Designing a nanobody against a histidine phosphatase family protein

Target, a histidine phosphatase family protein from the Terrabacteria group: MLNLMVMRHGKSDWDAESSDDHSRPLNTRGKQSAERMGVVLRELGLIPELVVSSTALRARSTAELARISGGWDSRLVLDEDLYGASVRETLAVAAHHGGSASRIMLVGHQPTWGMVIAHLTGSHAEMRTATVADIEVHAESWDDVGQSRGALVSLLQARTFMHGTE

Starting nanobody, numbered sequentially along the chain: QVQLQESGGGLVQAGGSLRLSCAASGSTSSILRIGWYRQAPGKEREFVAGIIDGDDTAYADSVKGRFTISRDNDTVYLQMNSLKPEDTAVYYCAAVAYLPRNRGKSTQYWGQGTQVTVSS

Co-folded model of the target and the binder:
């Protein structure tokens, strides 16, 4: 059994001054949500061994803030293939990086994150910003994740863990 | 390549309503955000409302509570209620989309604009 976690980046705003979507930053709520979810995942015992993040600034910042705030000892790598990825490309990224890890997290974007959950589990999950889904994949190796099925173990929405801050 | 076509502009009395439409065509699956700007004579173009990351909405403070942005497939709507003379402007649909074959880069596309005139 392998655990694939997917986390949607935190909230950002419209950037009227730039057409460069890749560099659009988190807003204040997005930063706070990422930090809170980092702590929540540590407290729940759900720290991934490896975090693979989209190179987009908002995704990378989400991963960095969560890891720092939660005190995770995870390796963090960036993979540009997660920016604008299909389901197939997302699972290929997991297969490429997963190695011997039993729990990995991918940080990226909608609509793909919801589609990955539906593909693996048949569930329709509301992937709001900073949401973390934990999927138990019924496979022995990350190399097989693209042909595997799984179960949605938990869906952790940032709003659930924020009192009056968002 | 993305093409944007606005419609729905016109003349309306203060307090009235208009609904603008922006039909997107071409490589619409590459759209990262889409929304509306406006430009009044002699003023700089300003953001009005938009849809980002596929599902999140944003509004300028000056229109919040009066304007509602929504989407149906490749058409984006701006419902403008409680219109004021200060809302008089050319309204432009704008989208940011990936370049084909280079997802790390994006560019902005514009419609030709539709005139909204609010008489006092």
């Amino acid at each position: 059994m392998l655990n694939l976690m997917v986390m949607r980046h935190g909230k950002s705003d419209w950037d009227a001054e730039s057409s460069d979507d890749h560099s659009r930053p988190l807003n204040t709520r997005g930063k706070q949500s990422a930090e809170r979810m980092g702590v929540v995942l540590r407290e729940l015992g759900l720290i991934p061994e490896l975090v693979v993040s989209s190179t987009a600034l908002r995704a990378r910042s989400t991963a960095e803030l969560a890891r720092i705030s939660g005190g995770w000892d995870s390796r963090l790598v960036l993979d540009e293939d997660l920016y604008g990825a299909s389901v197939r490309e997302t699972l290929a990224v997991a297969a490429h990086h997963g190695g011997s890890a039993s729990r990995i997290m991918l940080v990226g974007h909608q609509p793909t994150w919801g589609m990955v959950i539906a593909h693996l589990t048949g569930s329709h999950a509301e992937m709001r910003t900073a949401t973390v889904a934990d999927i138990e994949v019924h496979a022995e190796s990350w190399d097989d994740v693209g042909q595997s099925r799984g179960a949605l173990v938990s869906l952790l929405q940032a709003r659930t863990f924020m009192h009056g801050t968002e | 390549q993305v093409q944007l076509q606005e419609s729905g502009g016109g003349l309306v009395q203060a307090g009235g309503s208009l609904r603008l439409s922006c039909a997107a065509s071409g490589s619409t699956s590459s759209i990262l955000r889409i929304g509306w700007y406006r430009q009044a004579p002699g003023k700089e173009r300003e953001f009005v409302a938009g849809i980002i990351d596929g599902d999140d909405t944003a509004y300028a403070d000056s229109v919040k509570g009066r304007f509602t942005i929504s989407r149906d497939n490749d058409t984006v709507y701006l419902q403008m209620n409680s219109l004021k003379p200060e809302d008089t402007a050319v309204y432009y649909c704008a989208a940011v989309a990936y370049l084909p074959r280079n997802r790390g880069k994006s560019t902005q596309y514009w419609g030709q604009g539709t005139q909204v005139t609010v008489s006092s």

Every structure and binding outcome here is a computer prediction, not a measurement.

1. V96->I/S106->T, both in CDR3, leaves predicted affinity about the same. V96 rests against target S19, whereas I96 finds no steady partner. S106 hydrogen bonds to the backbone of target S19 and D21, while T106 only grazes target D21 and Y83. Binder R33 gains a salt bridge to target D21 and binder D56 loses its bridge to target K11, so gains may offset losses. The starting design remains the template.

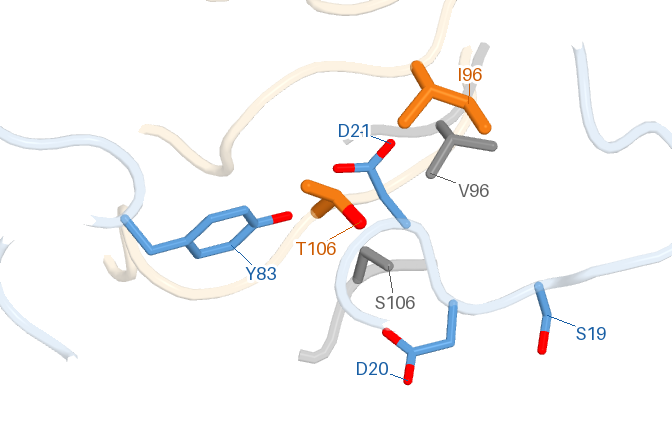
V96->I/S106->T near target S19, D21 and Y83, with old side chains in gray, new ones in orange and target residues in blue. Dashes in these pictures mark polar contacts in a single prediction; only those that persist from model to model count as bonds in the text.

2. D56->Y/R103->F/S106->H is far less likely to bind, by the model, which cannot place it reliably. In the template, D56 in CDR2 forms a salt bridge with target K11, and R103 in CDR3 forms one with target E89. Uncharged aromatic rings can make neither, and histidine is bulky for the backbone contact S106 makes. Any of these could be responsible, and none is kept.

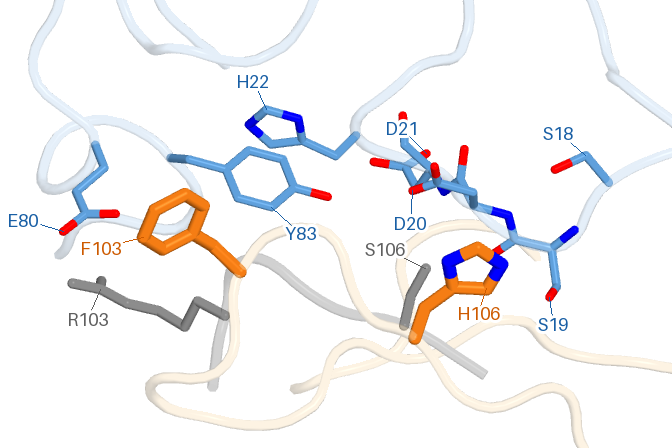
R103->F and S106->H laid onto the template's pose, near target S19, D21 and Y83.

3. K105->R makes no real difference in silico. Neither side chain at this CDR3 position holds a steady target contact, and the charge is preserved. Binder D56 again loses its bridge to target K11 as R33 gains one to target D21, so that exchange appears tolerable. The template stays.

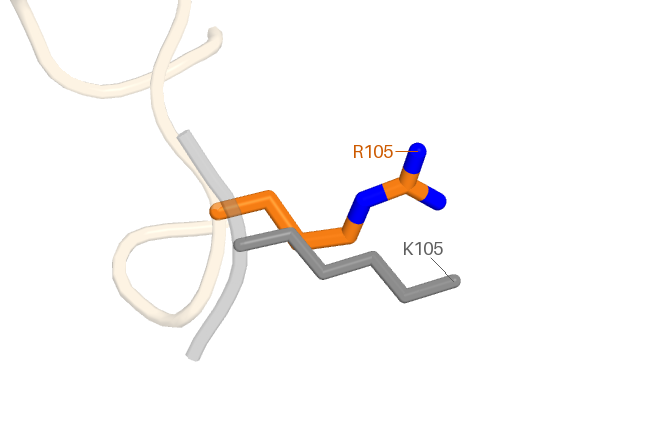
K105->R, with no target residue close enough to be drawn.

4. A58->E/K105->R comes out level with the template in the prediction and is not adopted. A58 in CDR2 only brushes target W14, whereas the longer glutamate lies against it and hydrogen bonds to its backbone. It also brings a negative charge close to target D13, which plausibly cancels the benefit. R105 still has no steady partner.

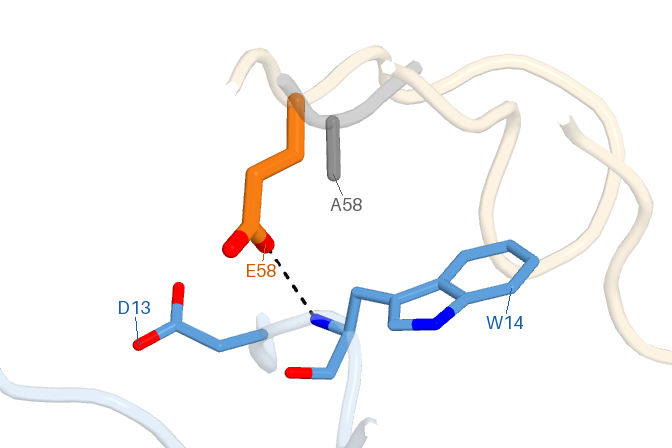
A58->E beside target D13 and W14.

5. Q108->V is predicted to diminish binding, so the template keeps glutamine. This CDR3 position is peripheral: glutamine skims target S19, and valine skims target S18. Farther off, binder Y98 leaves target Y83, R33 trades its bond to the target D15 backbone for the D21 salt bridge, and D56 releases target K11. The local contacts do not explain the drop, though branched valine might shift the loop.

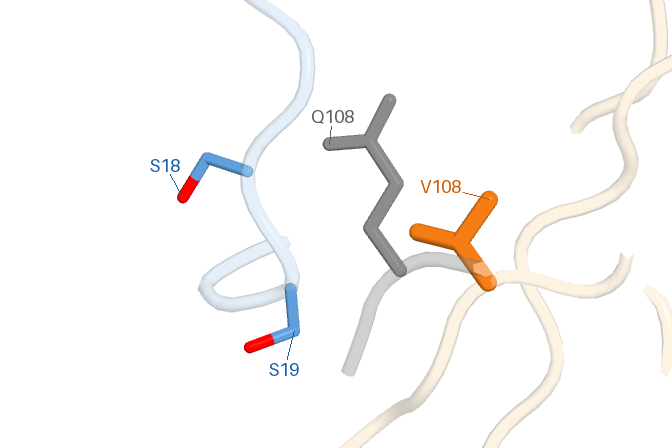
Q108->V near target S18 and S19.

6. G35->D/G50->N/T107->I underperforms badly in silico, with no dependable pose, and is discarded. G35 in CDR1 and G50 in CDR2 both lie at the edge of target W14, while T107 in CDR3 lightly meets target S19. Having no side chain, the glycines may leave room for the tryptophan ring that polar replacements would crowd, but the substitutions are not tested separately.

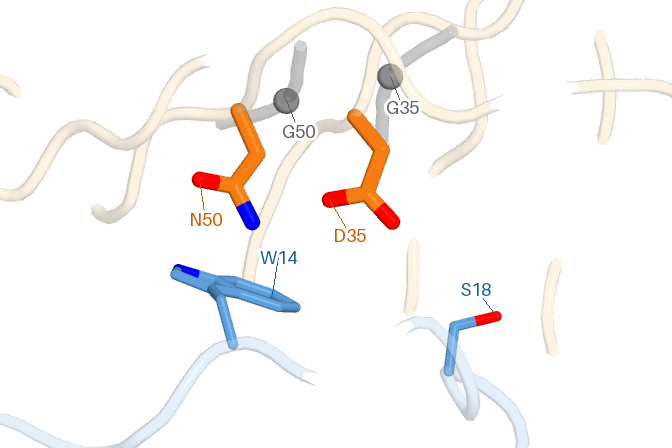
G35->D and G50->N near target W14 and S18.

7. With R33->P/I34->K/D55->N, predicted affinity is much lower and the binding mode is uncertain. R33 in CDR1 lies along target W14 and hydrogen bonds to the backbone of target D15 and S18, bonds that proline cannot donate. Lysine puts a charge in place of hydrophobic I34, which just reaches target W14. In CDR2, asparagine removes the charge that pairs D55 with target R8. The template is unchanged.

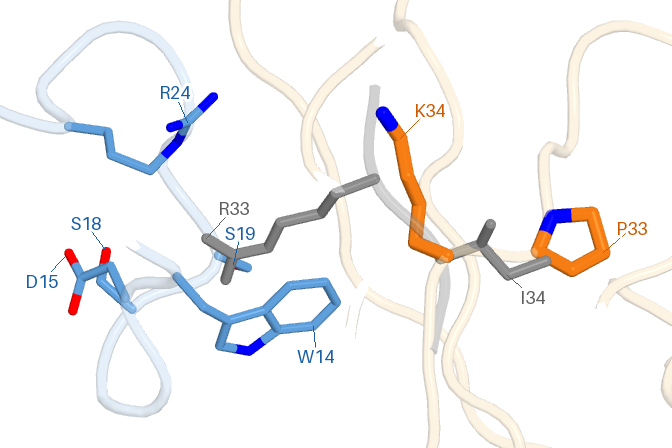
R33->P and I34->K laid onto the template's pose, near target W14, D15 and S18.

8. L32->V/R33->Q/D55->Y comes out behind in the prediction and is dropped. In CDR1, V32 contacts target D21 much as leucine does, and Q33 keeps target W14 and the D15 backbone bond but loses the bond to S18. Y55 leans against target R8 and Q110 in place of the salt bridge to R8, and neighboring D56 loses target K11. Weaker charge pairing is a reasonable suspect, though no single substitution can be blamed.

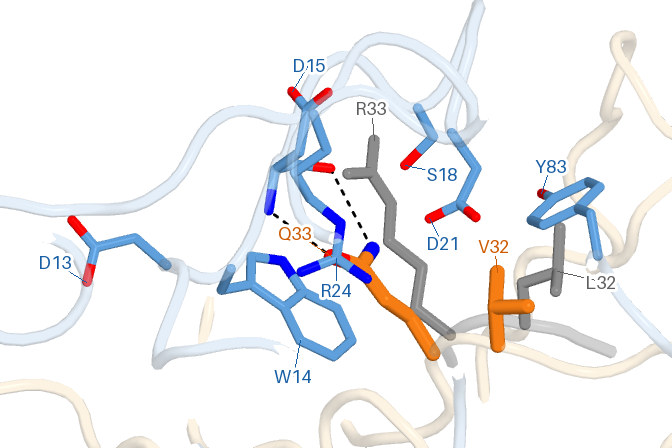
L32->V and R33->Q near target W14, D15, S18 and D21.

9. R33->A/V96->I/R103->K is predicted to diminish binding severely, leaving no trustworthy complex, and the template stands. Alanine is too short to reproduce R33's contacts with target W14 and the nearby backbone. Lysine keeps the charge R103 offers target E89, but has less reach. Since V96->I, next to target S19, is tolerated in candidate 1, the arginine losses seem the likelier cause.

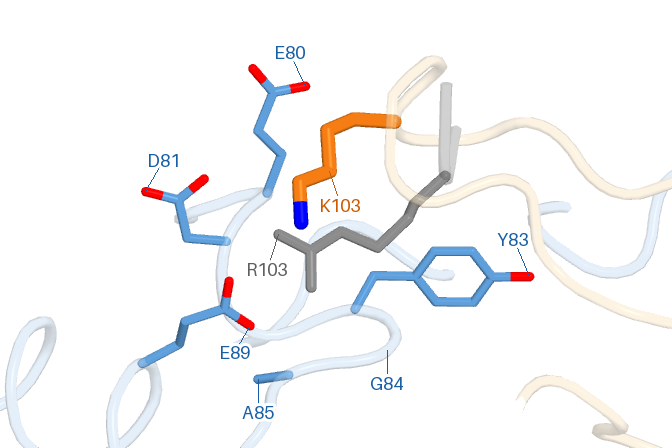
R103->K near target Y83, G84 and E89.

10. L32->N/G54->Y/K105->R outperforms the template in silico and replaces it. G54 in CDR2 has no steady contact, but tyrosine reaches target Q110 and P111, and aromatic rings often sit well against proline. N32 retains the contact with target D21, and R105 still has none. The backbone of binder T57 gains a hydrogen bond to target K11, and R33 pairs with target D21. Y54 is the most appealing explanation, since K105->R alone is neutral, but N32 may contribute.

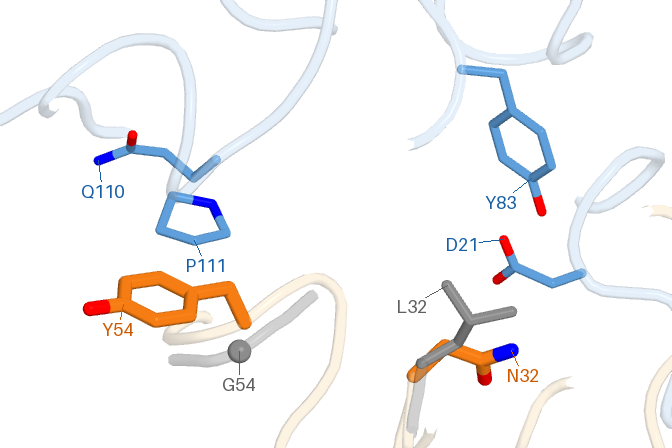
L32->N and G54->Y with target D21, Q110 and P111.

11. R33->H/Y54->D falls far behind the new template in the prediction, without a credible pose, and is set aside. R33 now lies against target W14 and R24, bonds to the S18 backbone and pairs with D21. Histidine is shorter and mostly neutral, so it is unlikely to do all that. Aspartate also removes the ring covering target Q110 and P111.

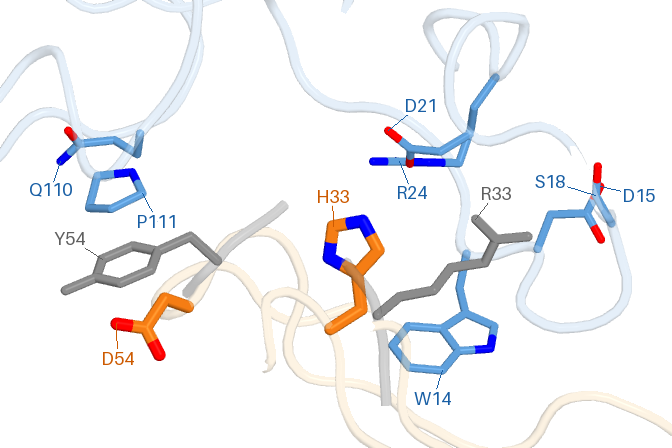
R33->H and Y54->D near target W14, D21, R24, Q110 and P111.

12. G35->F/Y54->H/D56->E is much less likely to bind, by the model, and no placement is convincing. Phenylalanine adds bulk where G35 borders target W14, histidine offers target Q110 and P111 a smaller ring, and glutamate lengthens the acid paired with target K11. Crowding at position 35 would fit candidate 6 too, but remains an inference. None is carried forward.

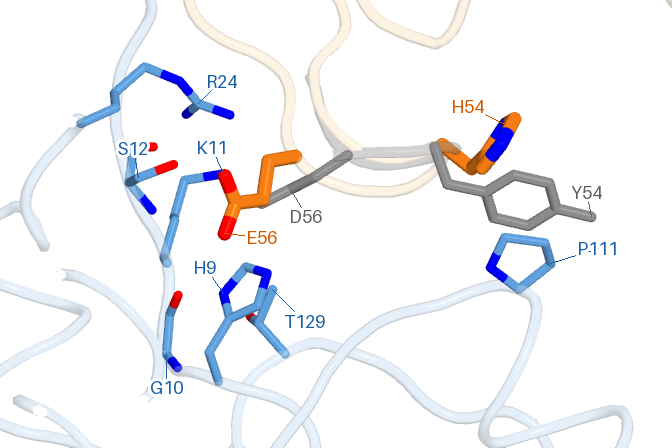
Y54->H and D56->E laid onto the template's pose, near target K11, P111 and T129.

13. S106->T is predicted to boost binding and joins the template. Threonine keeps serine's hydrogen bond to the target S19 backbone and adds a main-chain bond to the same residue. Binder G104 also gains a main-chain bond with target D21, while R33 loses its bond to target S18. The branched side chain may steady CDR3 against this loop. It brings no net gain alongside V96->I in candidate 1, so the benefit seems to depend on context.

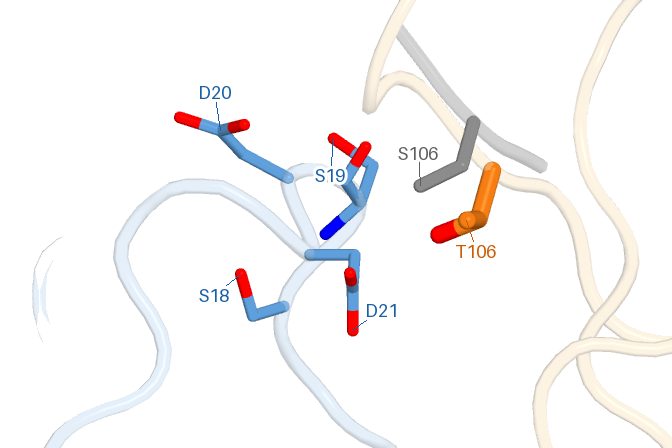
S106->T beside target S18, S19, D20 and D21.

14. For D56->N, predicted affinity is far lower, and the template keeps aspartate. D56 pairs with target K11 and rests against T129, while the similarly sized but neutral asparagine only skims target R8, K11 and T129. Binder R33 also loses target D15 and R24, and framework Y37 loses target A16, although Y98 gains target Y83. Because the K11 bridge disappears harmlessly in candidates 1 and 3, what matters may be negative charge near this basic patch, more than one particular pairing.

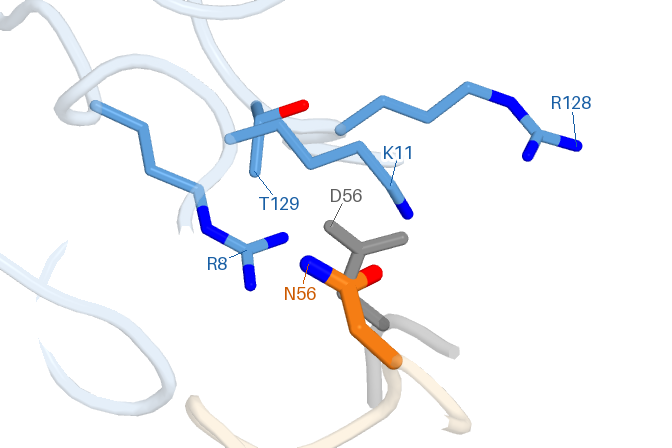
D56->N among target R8, K11, R128 and T129.

15. I52->V/D53->Q/T106->Y underperforms by a wide margin in silico, cannot be positioned with confidence, and is not kept. In CDR2, I52 sits against target D13 and W14, and valine offers less surface. D53 forms salt bridges with target R24 and R58, hydrogen bonds to S12 and R8, and contacts H9. Neutral glutamine cannot preserve those bridges. Tyrosine may also be too large for T106's place against target S19, so the cause is unresolved.

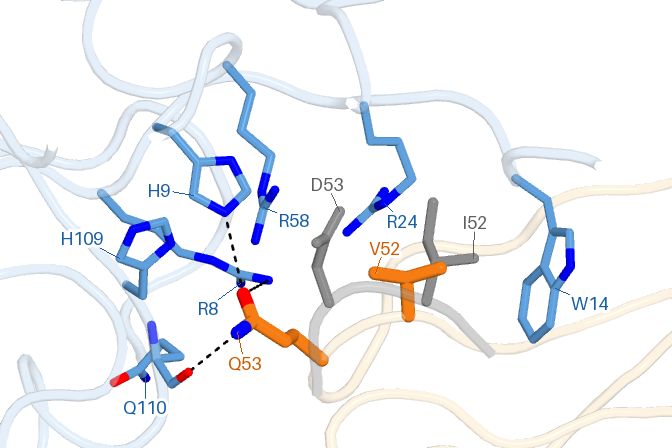
I52->V and D53->Q near target R8, H9, W14, R24 and R58.

16. Y98->F/G104->R, both in CDR3, comes out ahead in the prediction and becomes the template. F98 gives up tyrosine's hydrogen bond to target D21 but stays against that residue. R104 preserves glycine's main-chain bond with target D21 and extends across target H22 and Y83, whose rings suit arginine's long chain and flat tip. Binder R103 now bonds to target Y83 through its own backbone, losing its earlier contacts there. The added surface at 104 may explain the gain, but it is not isolated.

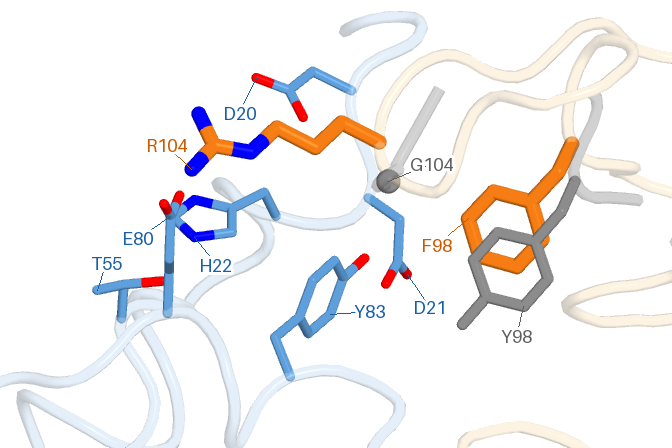
Y98->F and G104->R with target D21, H22 and Y83.

17. D55->E is less likely to bind, by the model, so aspartate stays. Glutamate keeps the salt bridge to target R8, but binder D56 switches from target K11 to R8, and D53 moves close to the like-charged target D21. The extra methylene may nudge CDR2 out of its preferred fit, suggesting that length matters here as well as charge.

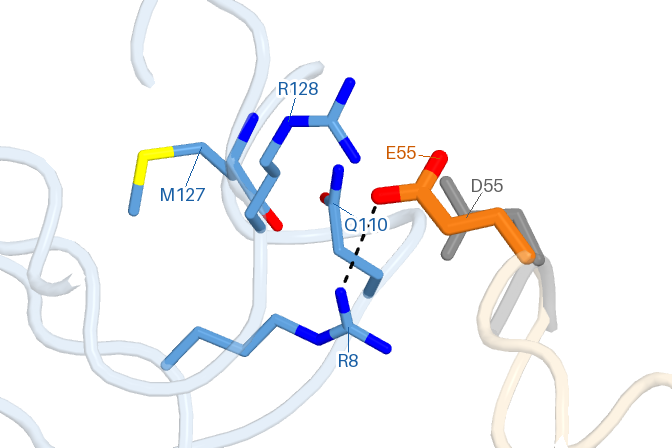
D55->E near target R8, Q110 and R128.

The best design overall is candidate 16, which carries L32->N/G54->Y/Y98->F/G104->R/K105->R/S106->T. It has a confidently modelled interface and is far more likely to bind than the starting nanobody, by the model.

Final sequence: QVQLQESGGGLVQAGGSLRLSCAASGSTSSINRIGWYRQAPGKEREFVAGIIDYDDTAYADSVKGRFTISRDNDTVYLQMNSLKPEDTAVYYCAAVAFLPRNRRRTTQYWGQGTQVTVSS

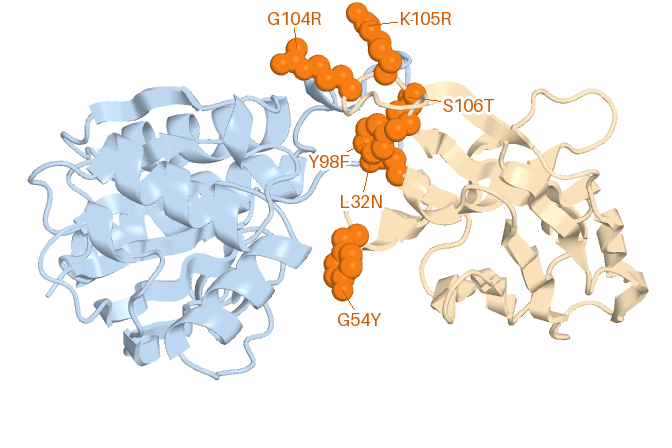
The final complex, with the target in pale blue, the binder in pale orange and side chains that differ from the start as orange spheres.

Against this target, the predictions favor an acidic CDR2 facing a basic patch: D53 for target R24 and R58, D55 for target R8, and D56 for target K11. The direct evidence is for keeping the charge at 56 and the short side chain at 55. Beside them, a tyrosine at 54 covers target Q110 and P111. Target W14 is held by binder R33, I52 and framework residues Y37 and F47, with R33 also pairing with target D21. In CDR3, the predictions favor threonine at 106 against the target S19 backbone, and F98 together with R104 against target D21, H22 and Y83, while R103 bonds to Y83 through its backbone.

The substitutions to avoid are neutralizing D56, lengthening D55 and placing valine at 108. Replacing R33 or D53, filling the glycines at 35 and 50, and putting a ring at 106 also look unfavorable in the predictions, though those warnings come only from combined substitutions.